Biochemist: What are the two proteins, and how does the starting design sit?

Structural biologist: The target is an HxlR family transcriptional regulator from Alphaproteobacteria, possibly just one domain of it. The design is a helical minibinder of 87 residues. All structures and changes in binding here are computed predictions, unconfirmed by measurement.

Target: MNVTNKTLLPECEVDLLLRKLMSKWTAHILWILLMHGEQRFGYLRKQLVYVSPKVLTDRLRMLEDEGYVVRTFVAQVPPKVSYRLSDRGAEIAKIVHQLVELAAELPDISRS

Starting binder: SLSLKELVQSLFSEFSKILREKSDEVDEIVDEAVKNHPKDEVVDNVADNFDAFKQYPKDGRKDKVTYILLVLTTGFNLYLVIKKYFN

Predicted complex (target, then binder):
């Protein structure tokens, strides 16, 4: 695989997508939101056992800034904050899901 | 002649093998990369992802999806670090 080849789409767009998708916890977060829908921070923390609260916060903020995730704030007591995929985030999350499905077909993966 | 399925499965198998069977060598590569390139985003990614992978032990109970994604993301970032700084 040759990521320096200029025959691909505009290299800045492909490079940015790959770096974002493969950055720490991005694919995991997008996949969780695809499968389980809109979720609060605590749910995401439970699913990402090895991620610190600071890292998860930073990832969600970056995903919101990049347009993959939408943060929803509901004014109530206490305030409710939740996260869902944008349309663009859902498109990328579906690609992540396909990668997971293909890898999961291998016979050595199966145990849980 | 390689399908997308075969490519993804081959990459996953190779990454999984490297991360499990050459863990000491991966540790050395990551440690050197962090020491020499502490602000490189790809180095930071592989350091965090490999750290998470190592804490995902063979205990008979694994979240299959988390394992797959850790292998793919760690392997990808490791490949980039090696290509950028060790090749």
């Amino acid at each position: 695989m040759n990521v320096t080849n200029k025959t691909l789409l505009p290299e800045c767009e492909v490079d940015l997508l790959l770096r974002k998708l493969m950055s720490k916890w991005t694919a995991h977060i997008l996949w969780i939101l695809l499968m389980h829908g809109e979720q609060r921070f605590g749910y995401l923390r439970k699913q990402l056992v090895y991620v610190s609260p600071k890292v998860l916060t930073d990832r969600l903020r970056m995903l919101e800034d990049e347009g993959y995730v939408v943060r929803t704030f509901v004014a109530q007591v206490p305030p409710k904050v939740s996260y869902r995929l944008s349309d663009r985030g859902a498109e990328i999350a579906k690609i992540v899901h396909q990668l997971v499905e293909l890898a999961a077909e291998l016979p050595d993966i199966s145990r849980s | 002649s390689l399908s997308l399925k075969e490519l993804v499965q081959s990459l996953f198998s190779e990454f999984s093998k490297i991360l499990r069977e050459k863990s000491d060598e991966v540790d050395e590569i990551v440690d050197e990369a962090v020491k020499n390139h502490p602000k490189d985003e790809v180095v930071d990614n592989v350091a965090d992802n490999f750290d998470a992978f190592k804490q995902y032990p063979k205990d008979g109970r694994k979240d299959k999806v988390t394992y797959i994604l850790l292998v793919l993301t760690t392997g990808f970032n490791l490949y980039l670090v090696i290509k950028k700084y060790f090749n």

The binder's first helix lays V8 and F12 against the target's stretch from L99 to I109. Its second helix meets target loops, with D44 and D48 forming salt bridges to the target's K24. Its third rests I68, L69 and F76 on a largely nonpolar helical surface.

Biochemist: What happens with D48L and Q55D together?

Structural biologist: The variant underperforms badly in silico. Leucine has no charge to pair with the target's K24 and only grazes its W25, while the shorter aspartate loses glutamine's backbone hydrogen bond and packing with target Y50. Either loss on the second helix could be responsible.

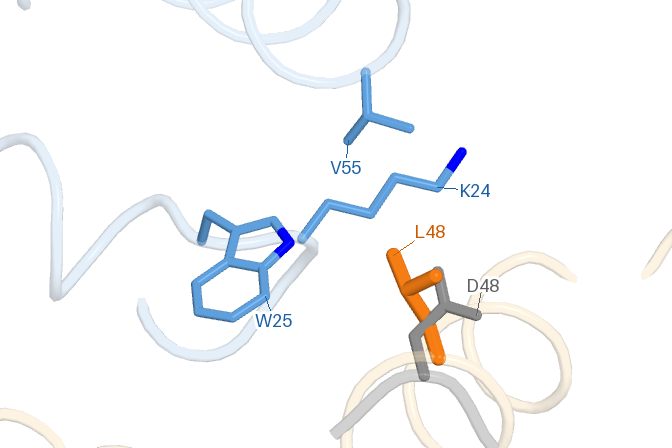
D48L near target K24, W25 and V55, with the old side chain gray, the new one orange and target residues blue. Only one of the repeated predictions is pictured each time, with dashes for its possible hydrogen bonds; the discussion ignores those that don't recur across predictions.

Biochemist: And K5Y, in the first helix?

Structural biologist: It is predicted to be very damaging. Lysine lay against target L102 and formed a salt bridge with target E105. Tyrosine cannot supply that charge, a plausible cause, though the variant's placement is too uncertain to tell.

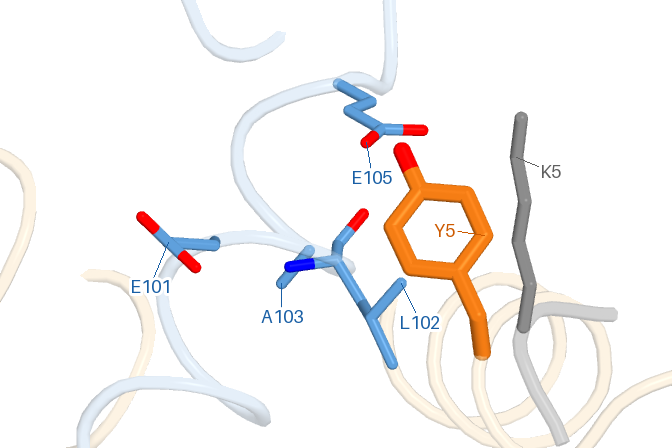
K5Y laid onto the earlier pose, with target E101, L102, A103 and E105.

Biochemist: How does Q55N do?

Structural biologist: It is inferior by the score. Asparagine keeps the amide but is a carbon shorter, and it only brushes target Y50, losing the packing and backbone hydrogen bond. Binder I68 also leaves target I109. Reach seems to matter at 55.

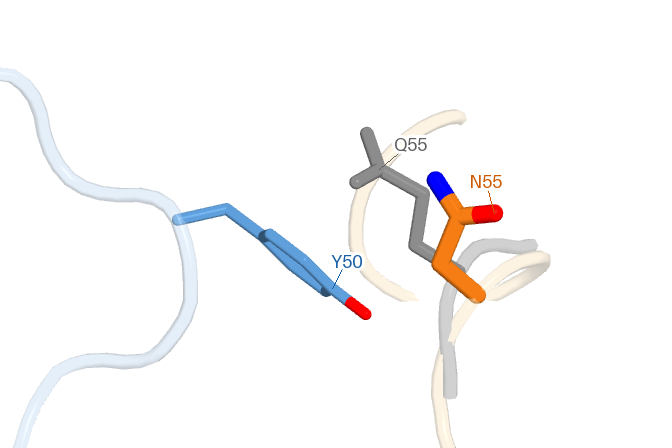
Q55N beside target Y50.

Biochemist: What about L7D with E41G?

Structural biologist: The predicted effect is strongly negative. Position 7 has no steady contact either way, and 41 goes from skimming target S23 to skimming R19. Binder N45 and N49 find new backbone hydrogen bonds, but D44 and D48 lose their salt bridges to target K24. Aspartate and glycine both favor helices poorly, so either might unsettle the binder.

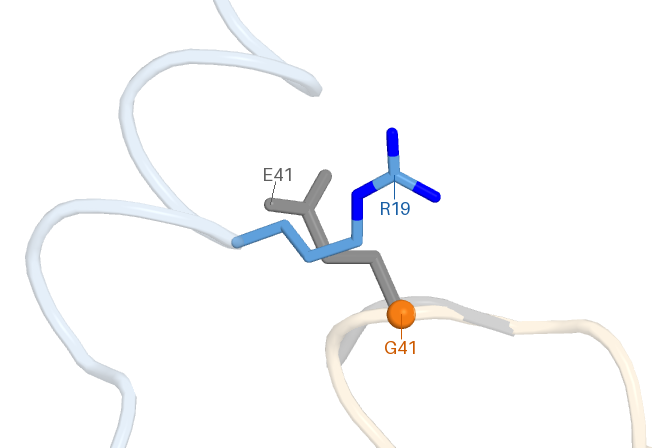
E41G near target R19, with the old binder laid onto the new pose.

Biochemist: What do L69N and K83L do?

Structural biologist: They are predicted to be very harmful, and no reliable pose emerges. In the third helix, L69 nestled among target A27, H28, V96 and V100, while K83 had no steady partner. I suspect the polar amide in that greasy pocket, but the mutations are not separated.

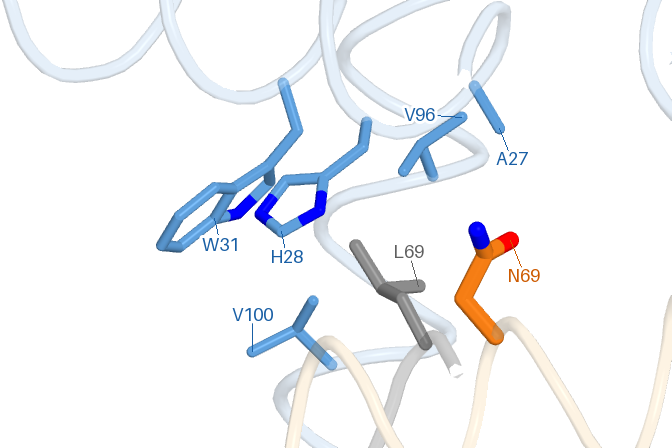
L69N with target A27, H28, W31, V96 and V100.

Biochemist: And next door, L70D?

Structural biologist: It underperforms in silico. Leucine lightly touched target W25 and H28, whereas aspartate forms a salt bridge with target K24. Meanwhile binder D44, N45 and D48 each lose an interaction with that lysine, so the new bridge may come at the expense of the existing arrangement.

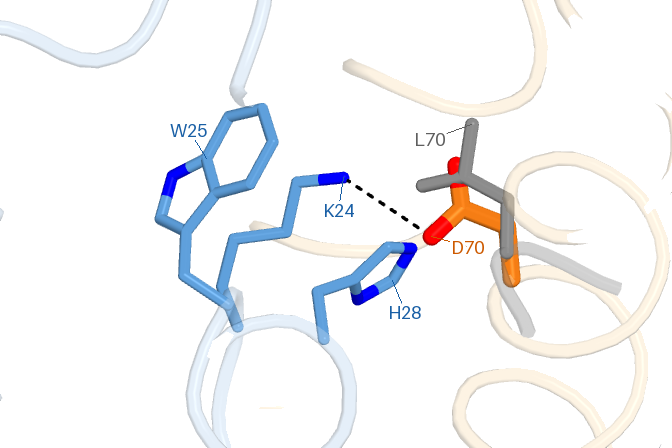
L70D with target K24, W25 and H28.

Biochemist: How does L69M compare?

Structural biologist: The predicted effect is negative. Methionine keeps leucine's partners and adds target W31, and binder Q9 gains a hydrogen bond to target E105. The contacts don't explain the decline.

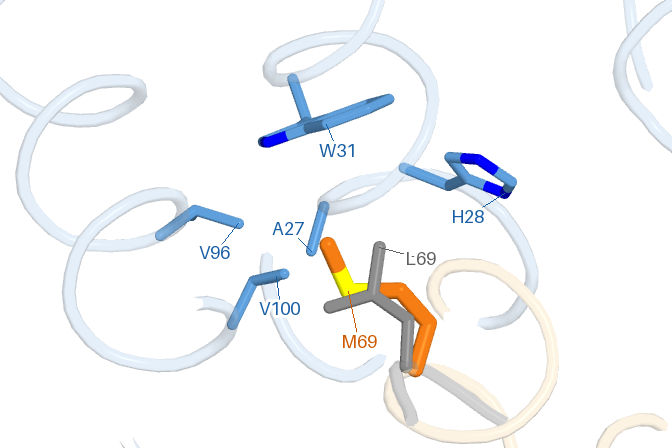
L69M among target A27, H28, W31, V96 and V100.

Biochemist: What of L69G with L72F?

Structural biologist: That variant is far inferior by the score, and its docking is uncertain. Glycine removes the side chain that filled the pocket and makes the helix more flexible. Phenylalanine adds bulk where L72 just reached target L99. Either could contribute.

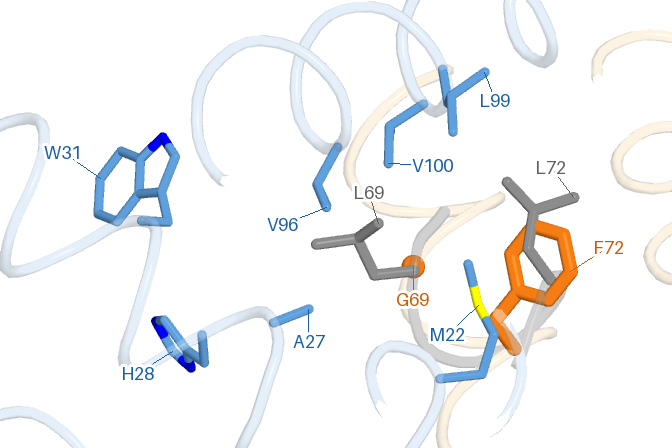
L69G and L72F with target M22, A27, H28, W31, V96, L99 and V100.

Biochemist: And K64W?

Structural biologist: It is predicted to be highly damaging. This third-helix lysine rested against target I109. A rigid indole may fit poorly where a flexible, charged chain sat, but there is no dependable pose to check.

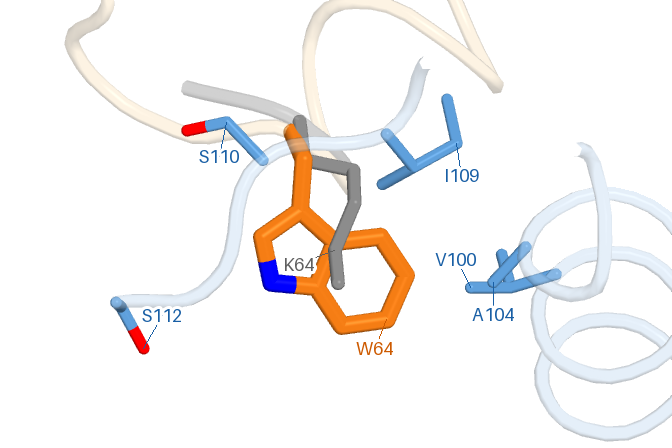
K64W with target V100, A104, I109, S110 and S112.

Biochemist: What comes of F12W plus L69Y?

Structural biologist: The pair underperforms severely in silico, with no trustworthy placement. F12 sat against target A103, L106 and I109, and L69 in its pocket. Both replacements add bulk and a polar group at nonpolar sites, so I can't single one out.

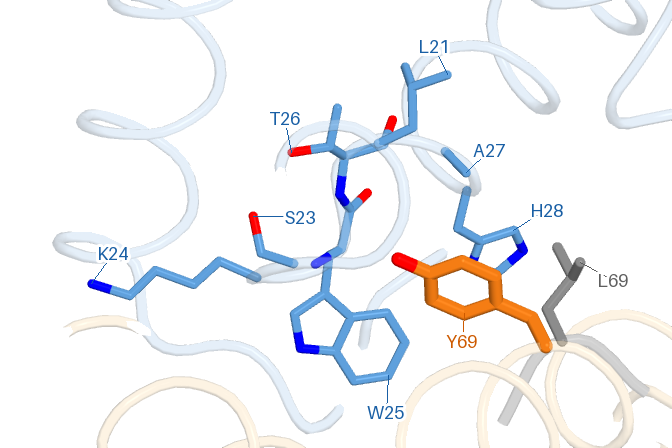
L69Y with target L21, S23, K24, W25, T26, A27 and H28.

Biochemist: And L69F with T73P?

Structural biologist: The predicted effect is heavily negative, and the pose is again unresolved. A ring replaces the pocket leucine, and proline replaces a threonine that touched target M22. Proline lacks the backbone NH needed within a helix, so it may distort the third helix, though this pair cannot establish that.

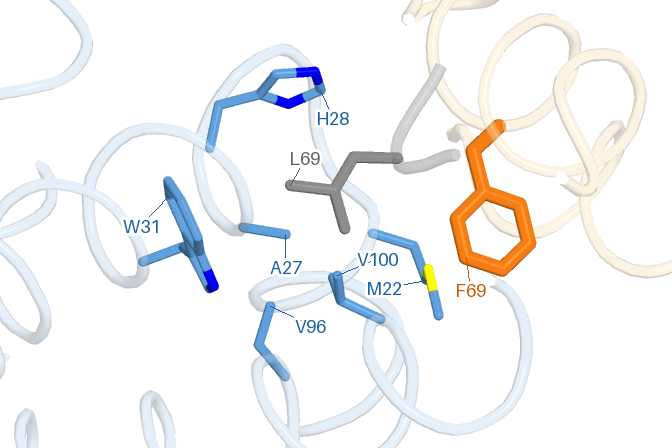
L69F laid onto the earlier pose, with target M22, A27, H28, W31, V96 and V100.

Biochemist: What does D48E do?

Structural biologist: It outperforms the starting design in silico and becomes the current lead. Glutamate still lies against target K24, but trades the salt bridge for packing and a hydrogen bond with target W25. Its extra carbon probably supplies the reach.

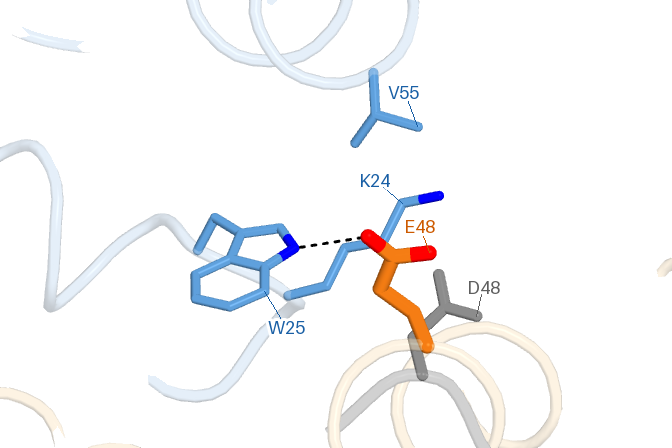
D48E with target K24, W25 and V55.

Biochemist: On that background, E6P?

Structural biologist: It is predicted to be harmless, with no clear gain, so it is not kept. Neither residue holds onto the target. Proline may be easier to accommodate here, near the start of the first helix.

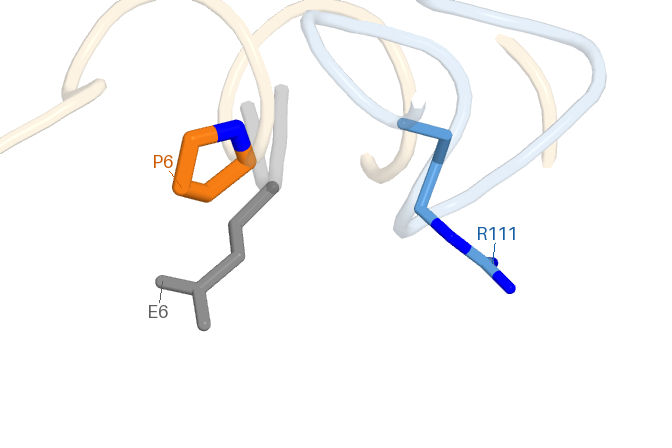
E6P with target R111.

Biochemist: How about E28K and N49S?

Structural biologist: They are predicted to be advantageous, and both join the current lead. Binder position 28 has no steady target contact before or after, and serine gives up asparagine's contact with target K24. Binder L4 and L70 also lose packing. The contacts offer no explanation, and neither mutation can be credited alone.

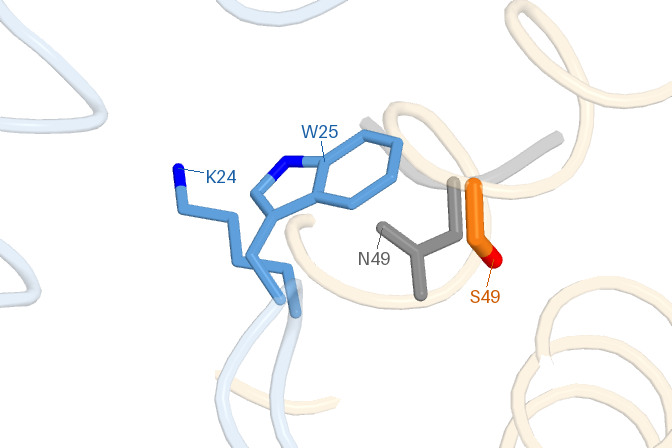
N49S near target K24 and W25.

Biochemist: Then P57I with T66S?

Structural biologist: This variant is superior by the score and becomes the current lead. Isoleucine loses proline's faint touch on target Y50, and serine, like threonine, only skims target H28. Elsewhere, binder D59 gains a hydrogen bond to Y50, R61 settles against it, and Q9 bonds to target E105, while T73 leaves target M22. Removing proline might let the end of the second helix adjust, but T66S could matter too.

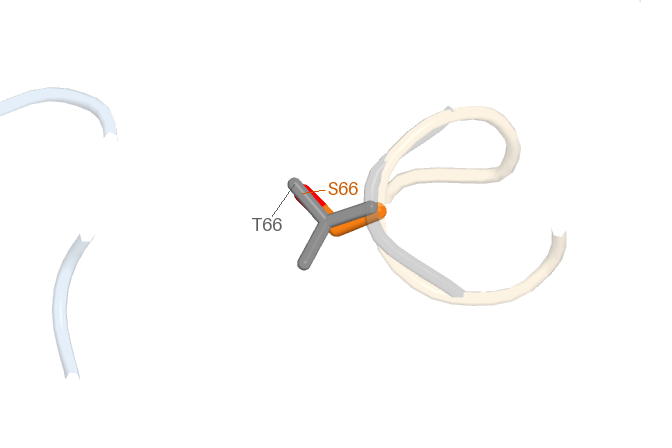
T66S, with no target residue close enough to be drawn.

Biochemist: What about F12L with E48W?

Structural biologist: They underperform the current lead by a wide margin in silico. Leucine keeps target A103 but no longer reaches L106 or I109. Tryptophan still touches target K24 and W25 but loses glutamate's hydrogen bond. Binder A52 and R61 also leave target Y50, and new packing elsewhere apparently cannot compensate.

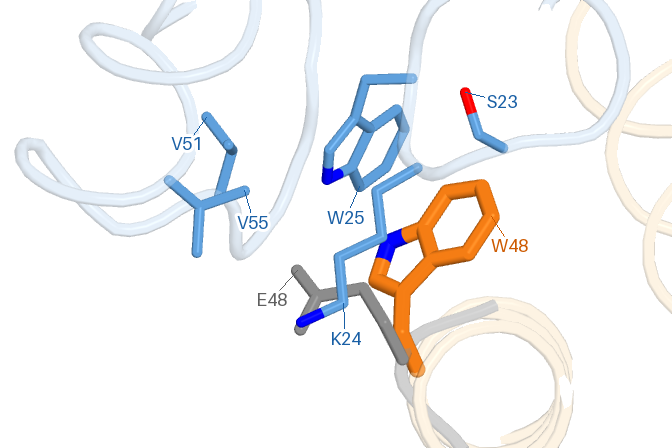
E48W with target S23, K24, W25, V51 and V55.

Biochemist: And K62T with L69F?

Structural biologist: The pair is predicted to be tolerated, about level with the current lead, and is not carried forward. Threonine gives a previously unengaged loop position a backbone hydrogen bond to target S110. Phenylalanine keeps target A27, H28, W31 and V100 and adds V96. So the pocket can take a ring, which casts suspicion on T73P earlier, although the background and partner mutation differ.

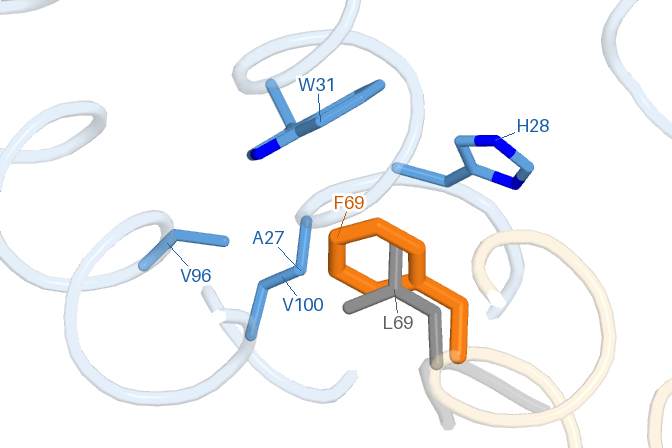
L69F among target A27, H28, W31, V96 and V100.

Biochemist: What happens with V8Q and A52L?

Structural biologist: They are predicted to be very harmful. Glutamine keeps target L102 but loses valine's contact with L99. Leucine touches target W25 and Y50 as alanine did, yet binder E48 shifts from W25 to a salt bridge with K24, and R61 leaves Y50. Polarity at 8, crowding at 52, or both could be the cause.

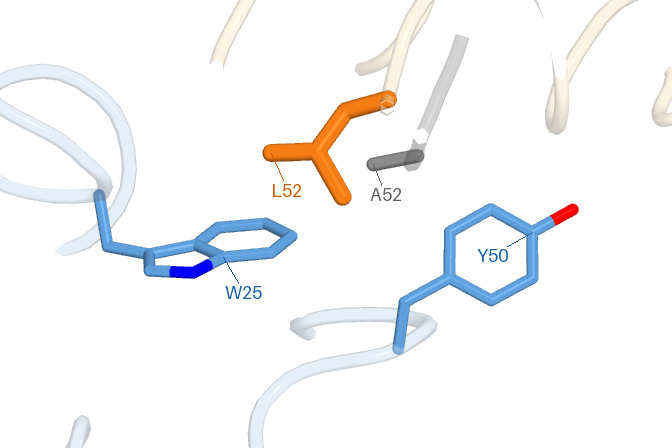
A52L with target W25 and Y50.

Biochemist: Which design comes out best overall?

Structural biologist: The one carrying E28K, D48E, N49S, P57I and T66S. It is far superior to the start by the score, and its predicted interface is confident.

Final binder: SLSLKELVQSLFSEFSKILREKSDEVDKIVDEAVKNHPKDEVVDNVAESFDAFKQYIKDGRKDKVSYILLVLTTGFNLYLVIKKYFN

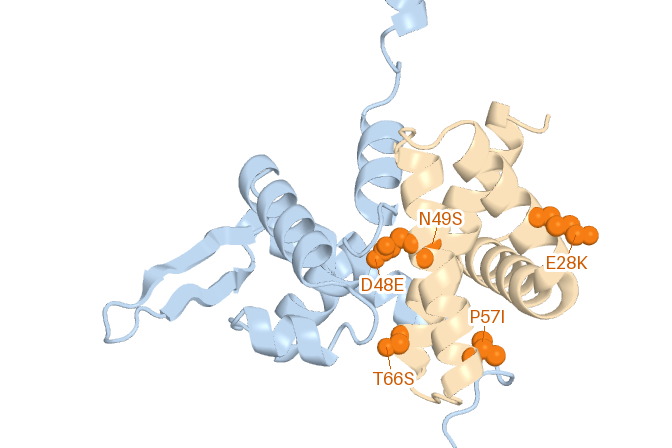
The final complex, with the target pale blue, the binder pale orange and side chains that differ from the start as orange spheres.

Biochemist: So what does this target want from a binder?

Structural biologist: The predictions favor nonpolar side chains on its helical surface: binder V8 against target L99 and L102, F12 against A103, L106 and I109, I68 against V100, A103 and A104, and F76 against L18 and M22. Binder position 69 suits leucine, with phenylalanine tolerated in one pairing, though methionine does worse. At the edges, they favor lysine at binder 5, facing target E105, and at 64, beside target I109.

Along the target's loops, they favor polar groups with the right reach: binder D44 pairing with target K24, E48 bonding to W25, and Q55 and D59 engaging Y50, with R61 and a small A52 alongside. They disfavor shortening binder 55 or adding an acid at 70. Less certainly, since these come from paired mutations, they argue against polar residues at 8 or 69, losing the acid at 48, and glycine or proline in mid-helix.